The surface this nanobody covered had a greasy middle, made of aromatic rings, valines and prolines, with arginines and a lysine around its edges. It spanned helices, strands and loops of an HTH hxlR-type domain-containing protein from Lactobacillaceae.

Target: MKKKRKGGTTMAFEPVDCWIDAGLDSLLGKWKIPVLIQLRATPVLRFSDLQRALPDVTKKMLTQTLRELAADDLVQRTVYPTVPPKVEYRLTAHGQELIPTLDALHAWGIQHRAHLQASGQRGAGAE

Starting nanobody: QVQLQESGGGSVQAGGSLKLSCAASGRLSDRYTLGWFRQAPGQDREFVATILTDGLAFYADSVKGRFTISRDNAKNTGYLQMNSLKPEDTAVYYCAAGPDVYDFDADDFDYWGQGTQVTVSS

The predicted pose of the binder on its target:
Amino acid sequence: MKKKRKGGTTMAFEPVDCWIDAGLDSLLGKWKIPVLIQLRATPVLRFSDLQRALPDVTKKMLTQTLRELAADDLVQRTVYPTVPPKVEYRLTAHGQELIPTLDALHAWGIQHRAHLQASGQRGAGAE
Amino acid sequence: QVQLQESGGGSVQAGGSLKLSCAASGRLSDRYTLGWFRQAPGQDREFVATILTDGLAFYADSVKGRFTISRDNAKNTGYLQMNSLKPEDTAVYYCAAGPDVYDFDADDFDYWGQGTQVTVSS
């Protein structure tokens, strides 16, 4: 049976829309997922706590990462009126909703790495 | 690279007023916090005041009600109005700047001025 819209100009395939890019735009960057994972493991962290947890991150990169995560409503910055003031970071409610997706990707990634190791020479030679 | 320069220090009698200025030589990001610290001889630097990019200000208890921090982002300048000065306010005052994502402890600011002396006589 043929797909027809008019006069036999039906396409042989139908392209699909992909919305994964919208989600990935919020997660792309070397440090975004690592920061989210730290806040999953420890619900409230300060800037210096994140630096210690992520020893290869520069202050500049961590600053940019936190600003981007806050702009996407994944991380919340709260200023407390102590003397001097204290700044804390936590996942937003929207950021918490992302965690099961990251957990699923993590679980698949473990299986994927094991699969590649089992095919070691073949995986290395596949280039 | 940003350089900060304080001005407006000097000597006053107790009860007097001074206004400190902090001029930046480079353009600070709109997302930098400005702060004032002070250091008396033999002591660690002490937090005095900070002002966030949105204008929200925080003060040490010892200066609350007497000092007012402000900023003029168009002029790239911060200010500290110090009223009702006391002899214990005598110190070198330092302007500091750092990204608003940091805490406000002395170790959390990237840029520092050279300091300006404030001396309050009884």

All structures and binding outcomes here came from computation, with nothing measured. Residues are numbered sequentially along each chain, without an antibody numbering scheme. Each design was built from, and compared with, the best so far, called the working design.

The first design put glutamine in place of Tyr102 and glycine in place of Asp103, both in the binder's CDR3 loop. The tyrosine had rested against the target's Phe47 and Lys59, while the aspartate made a salt bridge to Arg46 and a hydrogen bond to the Val87 backbone. The verdict: probably a worse binder. Glutamine kept the packing and hydrogen-bonded to Lys59, but glycine only grazed Val87, so losing the aspartate's bonds seemed the likelier cost.

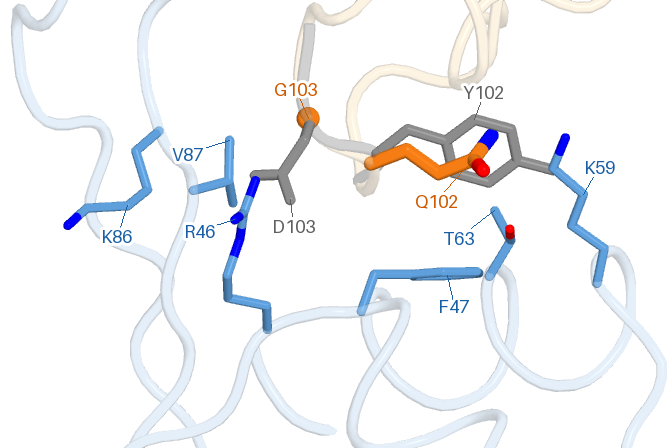
Glutamine in place of Tyr102 and glycine in place of Asp103, with old side chains gray, new ones orange, and target residues including Arg46, Phe47 and Lys59 blue. These views use one predicted model apiece and draw its polar contacts as dashes; the text follows the consensus of the predictions, so the two can differ.

Next, glutamine in place of Tyr102 came with threonine in place of Val101, which had sat against the target's Phe47 and Thr63 and made a backbone hydrogen bond to Tyr89. The predicted outcome was a gain, and this became the working design. Threonine, shaped like valine but carrying a hydroxyl, kept those contacts and added a hydrogen bond to Thr63. Glutamine still touched Phe47. The pair may have suited this partly polar patch, though neither change was tested alone.

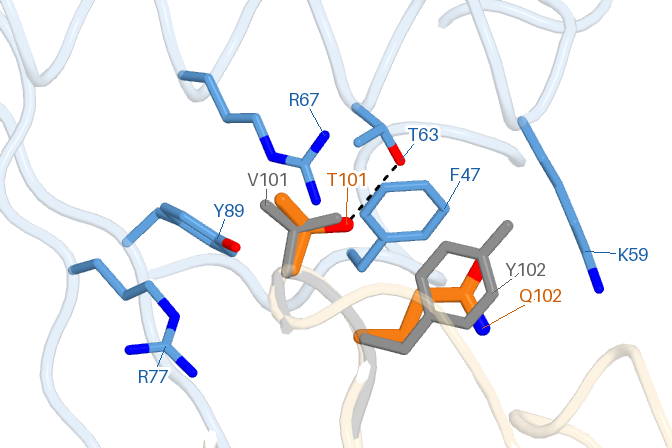
Threonine in place of Val101 and glutamine in place of Tyr102, near the target's Phe47, Thr63 and Tyr89.

Then came serine in place of Thr53, a CDR2 residue with no lasting target contact, and aspartate in place of CDR3's Pro99, which had brushed the target's Thr63 and Arg67. All told, this variant was predicted to bind more strongly, and both changes were carried forward. Ser53 stayed out of contact, while Asp99 formed a salt bridge with Arg67. The binder's Ser29 and Asp30 also engaged that arginine, as Asp100 lost its bridge to it. Surrounding the positive charge with acidic and polar groups plausibly helped.

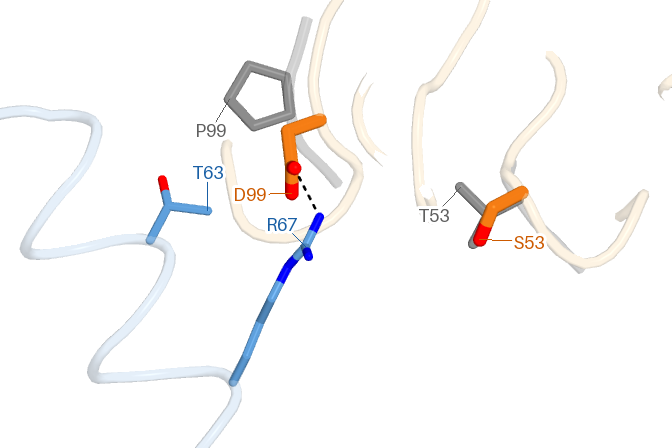
Aspartate in place of Pro99 and serine in place of Thr53, with the target's Thr63 and Arg67.

In the working design, Gln102 now lay against the target's Phe47 and Lys59 and hydrogen-bonded to Lys59 and Thr63, while Asp105 skimmed Pro84. With methionine in place of Gln102 and glutamate in place of Asp105, the expected result was a large loss of binding. Glutamate settled against Pro84, and methionine kept the packing but lost the hydrogen bonds, suggesting that bulk alone was not enough at 102.

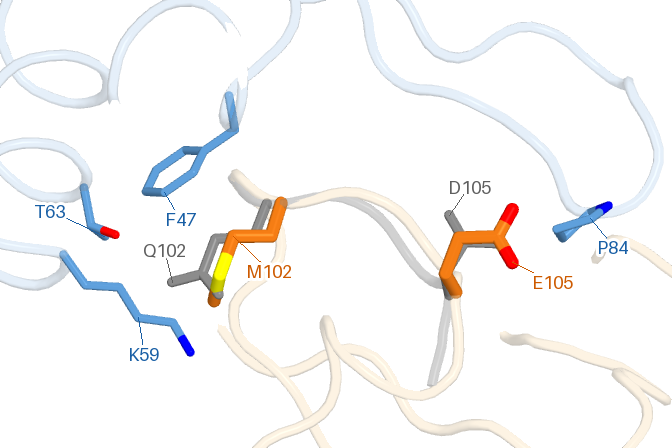
Methionine in place of Gln102 and glutamate in place of Asp105, beside the target's Phe47, Lys59, Thr63 and Pro84.

Another design used phenylalanine in place of Asp100 and leucine in place of Phe104. The aspartate had leaned on the target's Arg77, with a backbone hydrogen bond, and the ring had covered Pro85 and Val87. This binder was modelled as engaging far less tightly than the working design. No reliable bound arrangement emerged, so removing an acid near arginines and shrinking a hydrophobic contact both remained suspects.

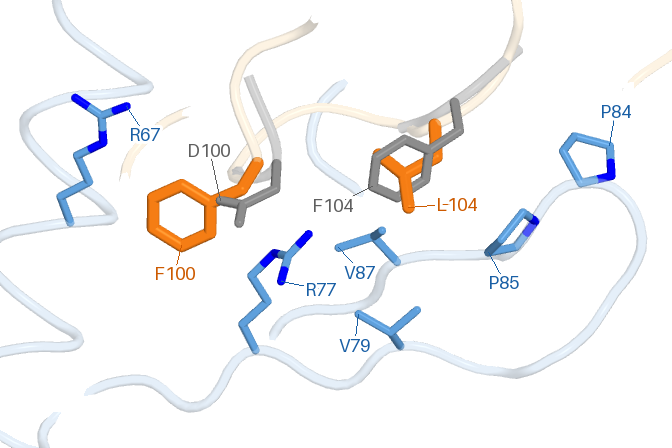
Phenylalanine in place of Asp100 and leucine in place of Phe104, near the target's Arg77, Pro85 and Val87.

In CDR1, histidine in place of Ser29 and leucine in place of Asp30 altered residues that held the target's Arg67 by a hydrogen bond and a salt bridge, respectively. Think of this pair as a steep predicted downgrade. Neither newcomer kept steady contact with the target, perhaps because neither offered the arginine a negative charge.

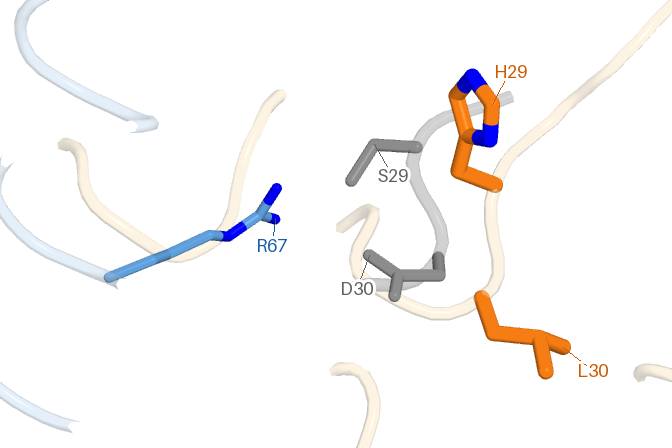
Histidine in place of Ser29 and leucine in place of Asp30, with the target's Arg67.

Back in CDR3, proline in place of Asp103 and tyrosine in place of Phe104 changed the partners of the target's Arg46, Pro85 and Val87. The computed verdict: probably a much worse binder. Its placement was too uncertain to read contacts from. Proline lacks the acid and restricts the backbone, but tyrosine's added hydroxyl could also have mattered.

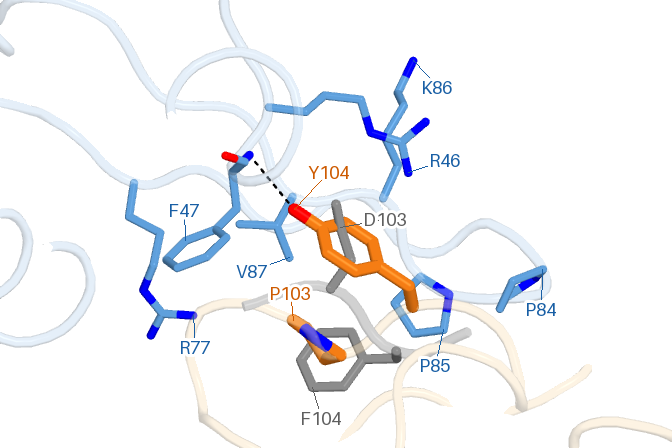
Proline in place of Asp103 and tyrosine in place of Phe104, near the target's Arg46, Pro85 and Val87.

Serine in place of Asp99 and glutamate in place of Asp103 changed the binder residues that bridged to the target's Arg67 and Arg46. The predicted outcome was a heavy loss, with no dependable model of the complex. Serine gave up the charge and glutamate held it farther out, and either could have upset the fit.

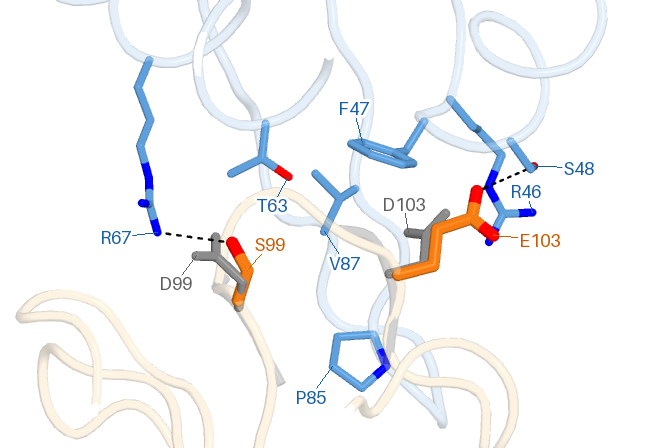
Serine in place of Asp99 and glutamate in place of Asp103, with target residues including Arg46 and Arg67.

The same arginine partners were changed again, with valine in place of Asp99 and methionine in place of Asp103. Overall, this variant was expected to bind far more weakly. It found no convincing position on the target, consistent with greasy side chains being poor substitutes for salt bridges.

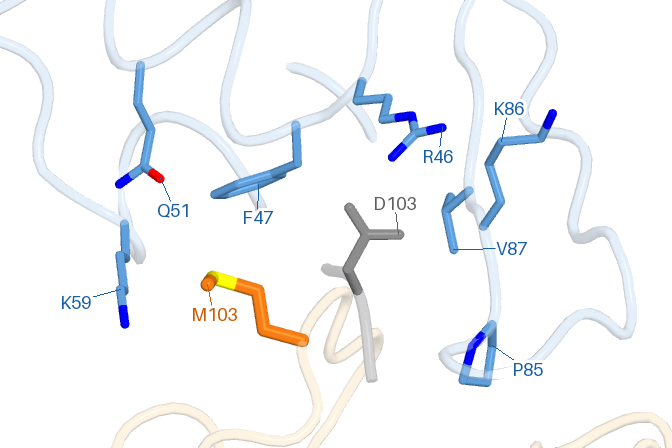
Methionine in place of Asp103, with the target's Arg46, Phe47 and Val87.

The next design took valine in place of Tyr59, a CDR2 residue that just reached the target's Val83, and tyrosine in place of Asp99, the partner of Arg67. The modelled result was a sharp drop in binding. Val59 made no lasting contact, and Tyr99 lay against the target's Lys60 and Thr63. Arg67 lost its bonds to positions 29, 30 and 99 together, which probably outweighed the new packing.

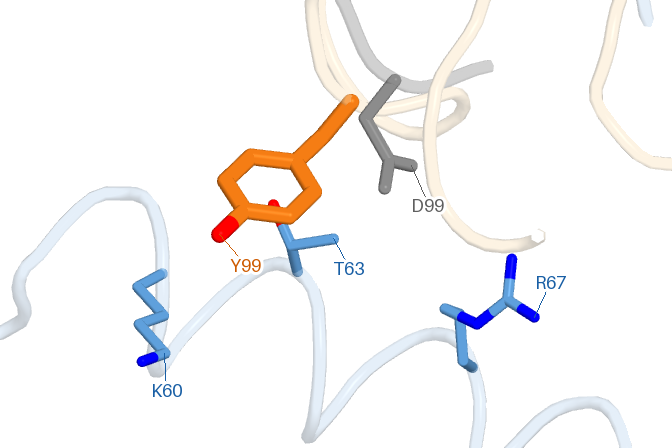
Tyrosine in place of Asp99, among the target's Lys60, Thr63 and Arg67.

Lysine in place of Arg31 came with valine in place of Thr50. The CDR1 arginine had touched the target's Arg67, near the like charges of Arg67 and Arg77, and the CDR2 threonine had rested on Pro85. This binder was predicted to engage about as tightly as the working design, which stayed unchanged. Both new residues kept the packing. Ser29 and Asp30 let go of Arg67, so either the eased repulsion compensated or those bonds were not essential.

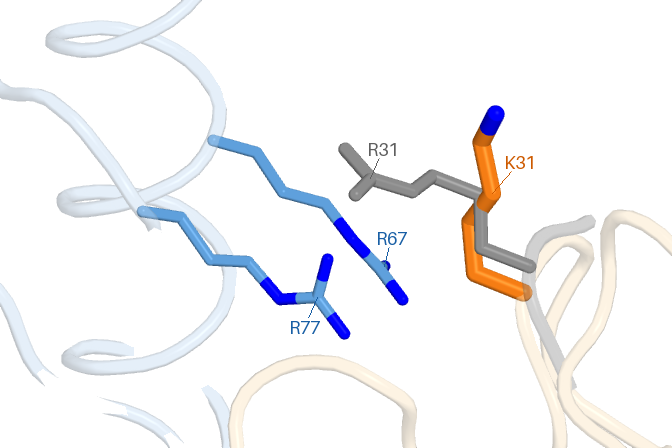
Lysine in place of Arg31, near the target's Arg67 and Arg77.

Leucine in place of Phe58 changed a CDR2 ring spread over the target's Val79, Pro81 and Pro85, and asparagine in place of Asp99 neutralized the partner of Arg67. By prediction, this was a major downgrade, and no trustworthy complex appeared. Asparagine keeps aspartate's shape, hinting that charge mattered, but the smaller leucine may have been equally responsible.

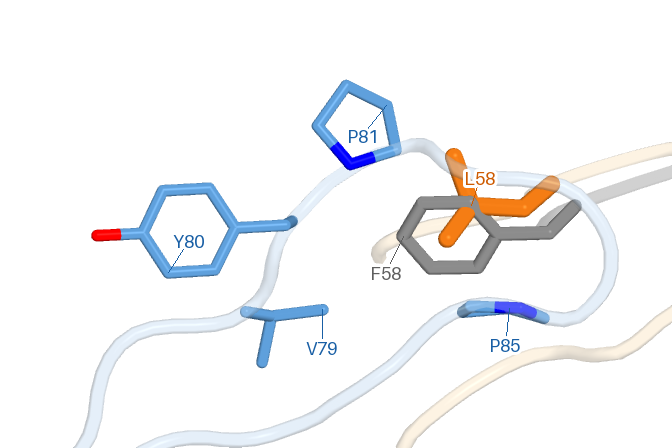
Leucine in place of Phe58, by the target's Val79, Pro81 and Pro85.

Glycine in place of Asp30 was then paired with glutamate in place of CDR3's Asp108. The old residues had supplied a salt bridge to the target's Arg67 and a backbone hydrogen bond to Lys59. The reading: probably a far worse binder. Glycine lost contact, and glutamate merely brushed Ser48, Gln51 and Lys59. Either missing bond could have contributed.

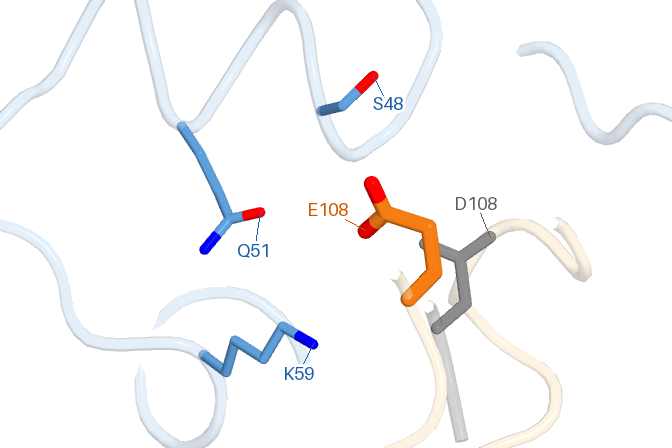
Glutamate in place of Asp108, near the target's Ser48, Gln51 and Lys59.

Glutamate in place of Asp105, at the edge of the target's Pro84, returned alongside glycine in place of Asp110, which had bridged to Lys59. The predicted outcome was a wash, and neither was kept. Glutamate pressed on Pro84 and glycine left the interface. The Asp110 bridge thus looked dispensable, and methionine at 102 became the likelier cause of the earlier loss with Glu105.

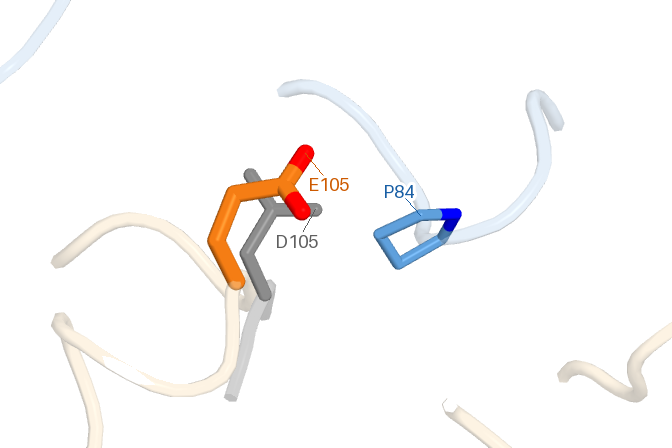
Glutamate in place of Asp105, beside the target's Pro84.

Methionine in place of Gln102 and glutamate in place of Asp108 together changed residues hydrogen-bonded to the target's Lys59, and for Gln102 also to Thr63. Taken together, they were computed to weaken binding greatly. Methionine again packed without hydrogen bonding, and glutamate made only glancing contacts. Both had appeared in earlier losses, so the blame could not be divided.

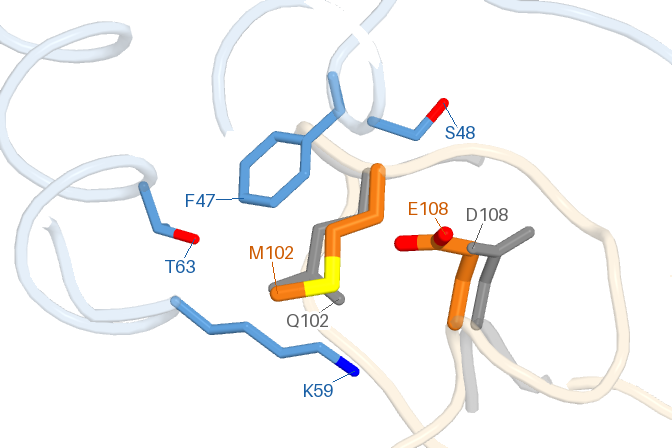
Methionine in place of Gln102 and glutamate in place of Asp108, near the target's Phe47, Lys59 and Thr63.

Histidine in place of Tyr59, which grazed the target's Val83, came with serine in place of Asp108, whose backbone bonded to Lys59. The expected result was an improvement in binding, and both were kept. Each preserved the old contact. Meanwhile the binder's Asp103 traded its hydrogen bond to Val87 for bonds to Ser48, and Asp110 nestled against Lys59. CDR3 may have seated better, though the changed residues' own contacts did not explain the gain.

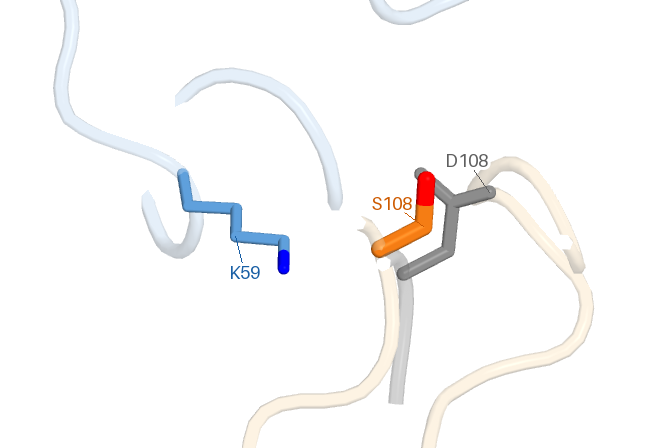
Serine in place of Asp108, with the target's Lys59.

That design was the best overall, carrying Ser53, His59, Asp99, Thr101, Gln102 and Ser108. It was predicted to bind far better than the starting nanobody, with moderate confidence in the modelled interface.

Final nanobody: QVQLQESGGGSVQAGGSLKLSCAASGRLSDRYTLGWFRQAPGQDREFVATILSDGLAFHADSVKGRFTISRDNAKNTGYLQMNSLKPEDTAVYYCAAGDDTQDFDADSFDYWGQGTQVTVSS

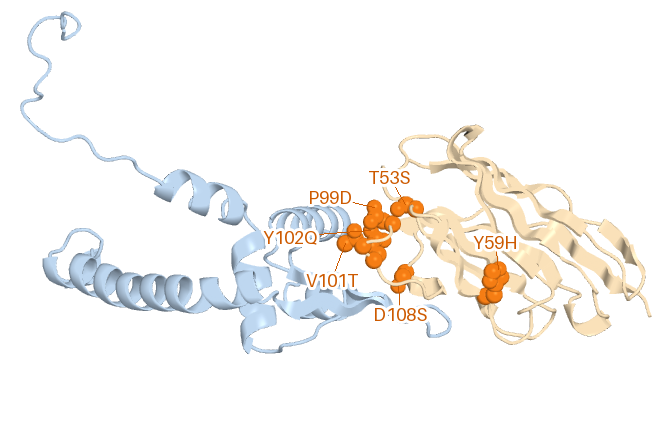
The final complex, with the target pale blue, the binder pale orange and side chains that differ from the start as orange spheres.

For this target, the predictions favored aspartates at binder positions 99 and 103, facing Arg67 and Arg46, with Ser29 and Asp30 in support and Asp100 beside Arg77. They favored threonine at 101 and glutamine at 102, which could both pack against the target's Phe47 and offer polar groups nearby. Phenylalanines at 58 and 104 covered the valine and proline patch, and a short side chain at 108 went with a backbone bond to Lys59. Positions 31, 50, 105 and 110 looked more forgiving. Since changes came in pairs, the warnings are inferences, but the predictions argued against replacing Asp99 or Asp103, shrinking either phenylalanine, and using methionine at 102 or glutamate at 108.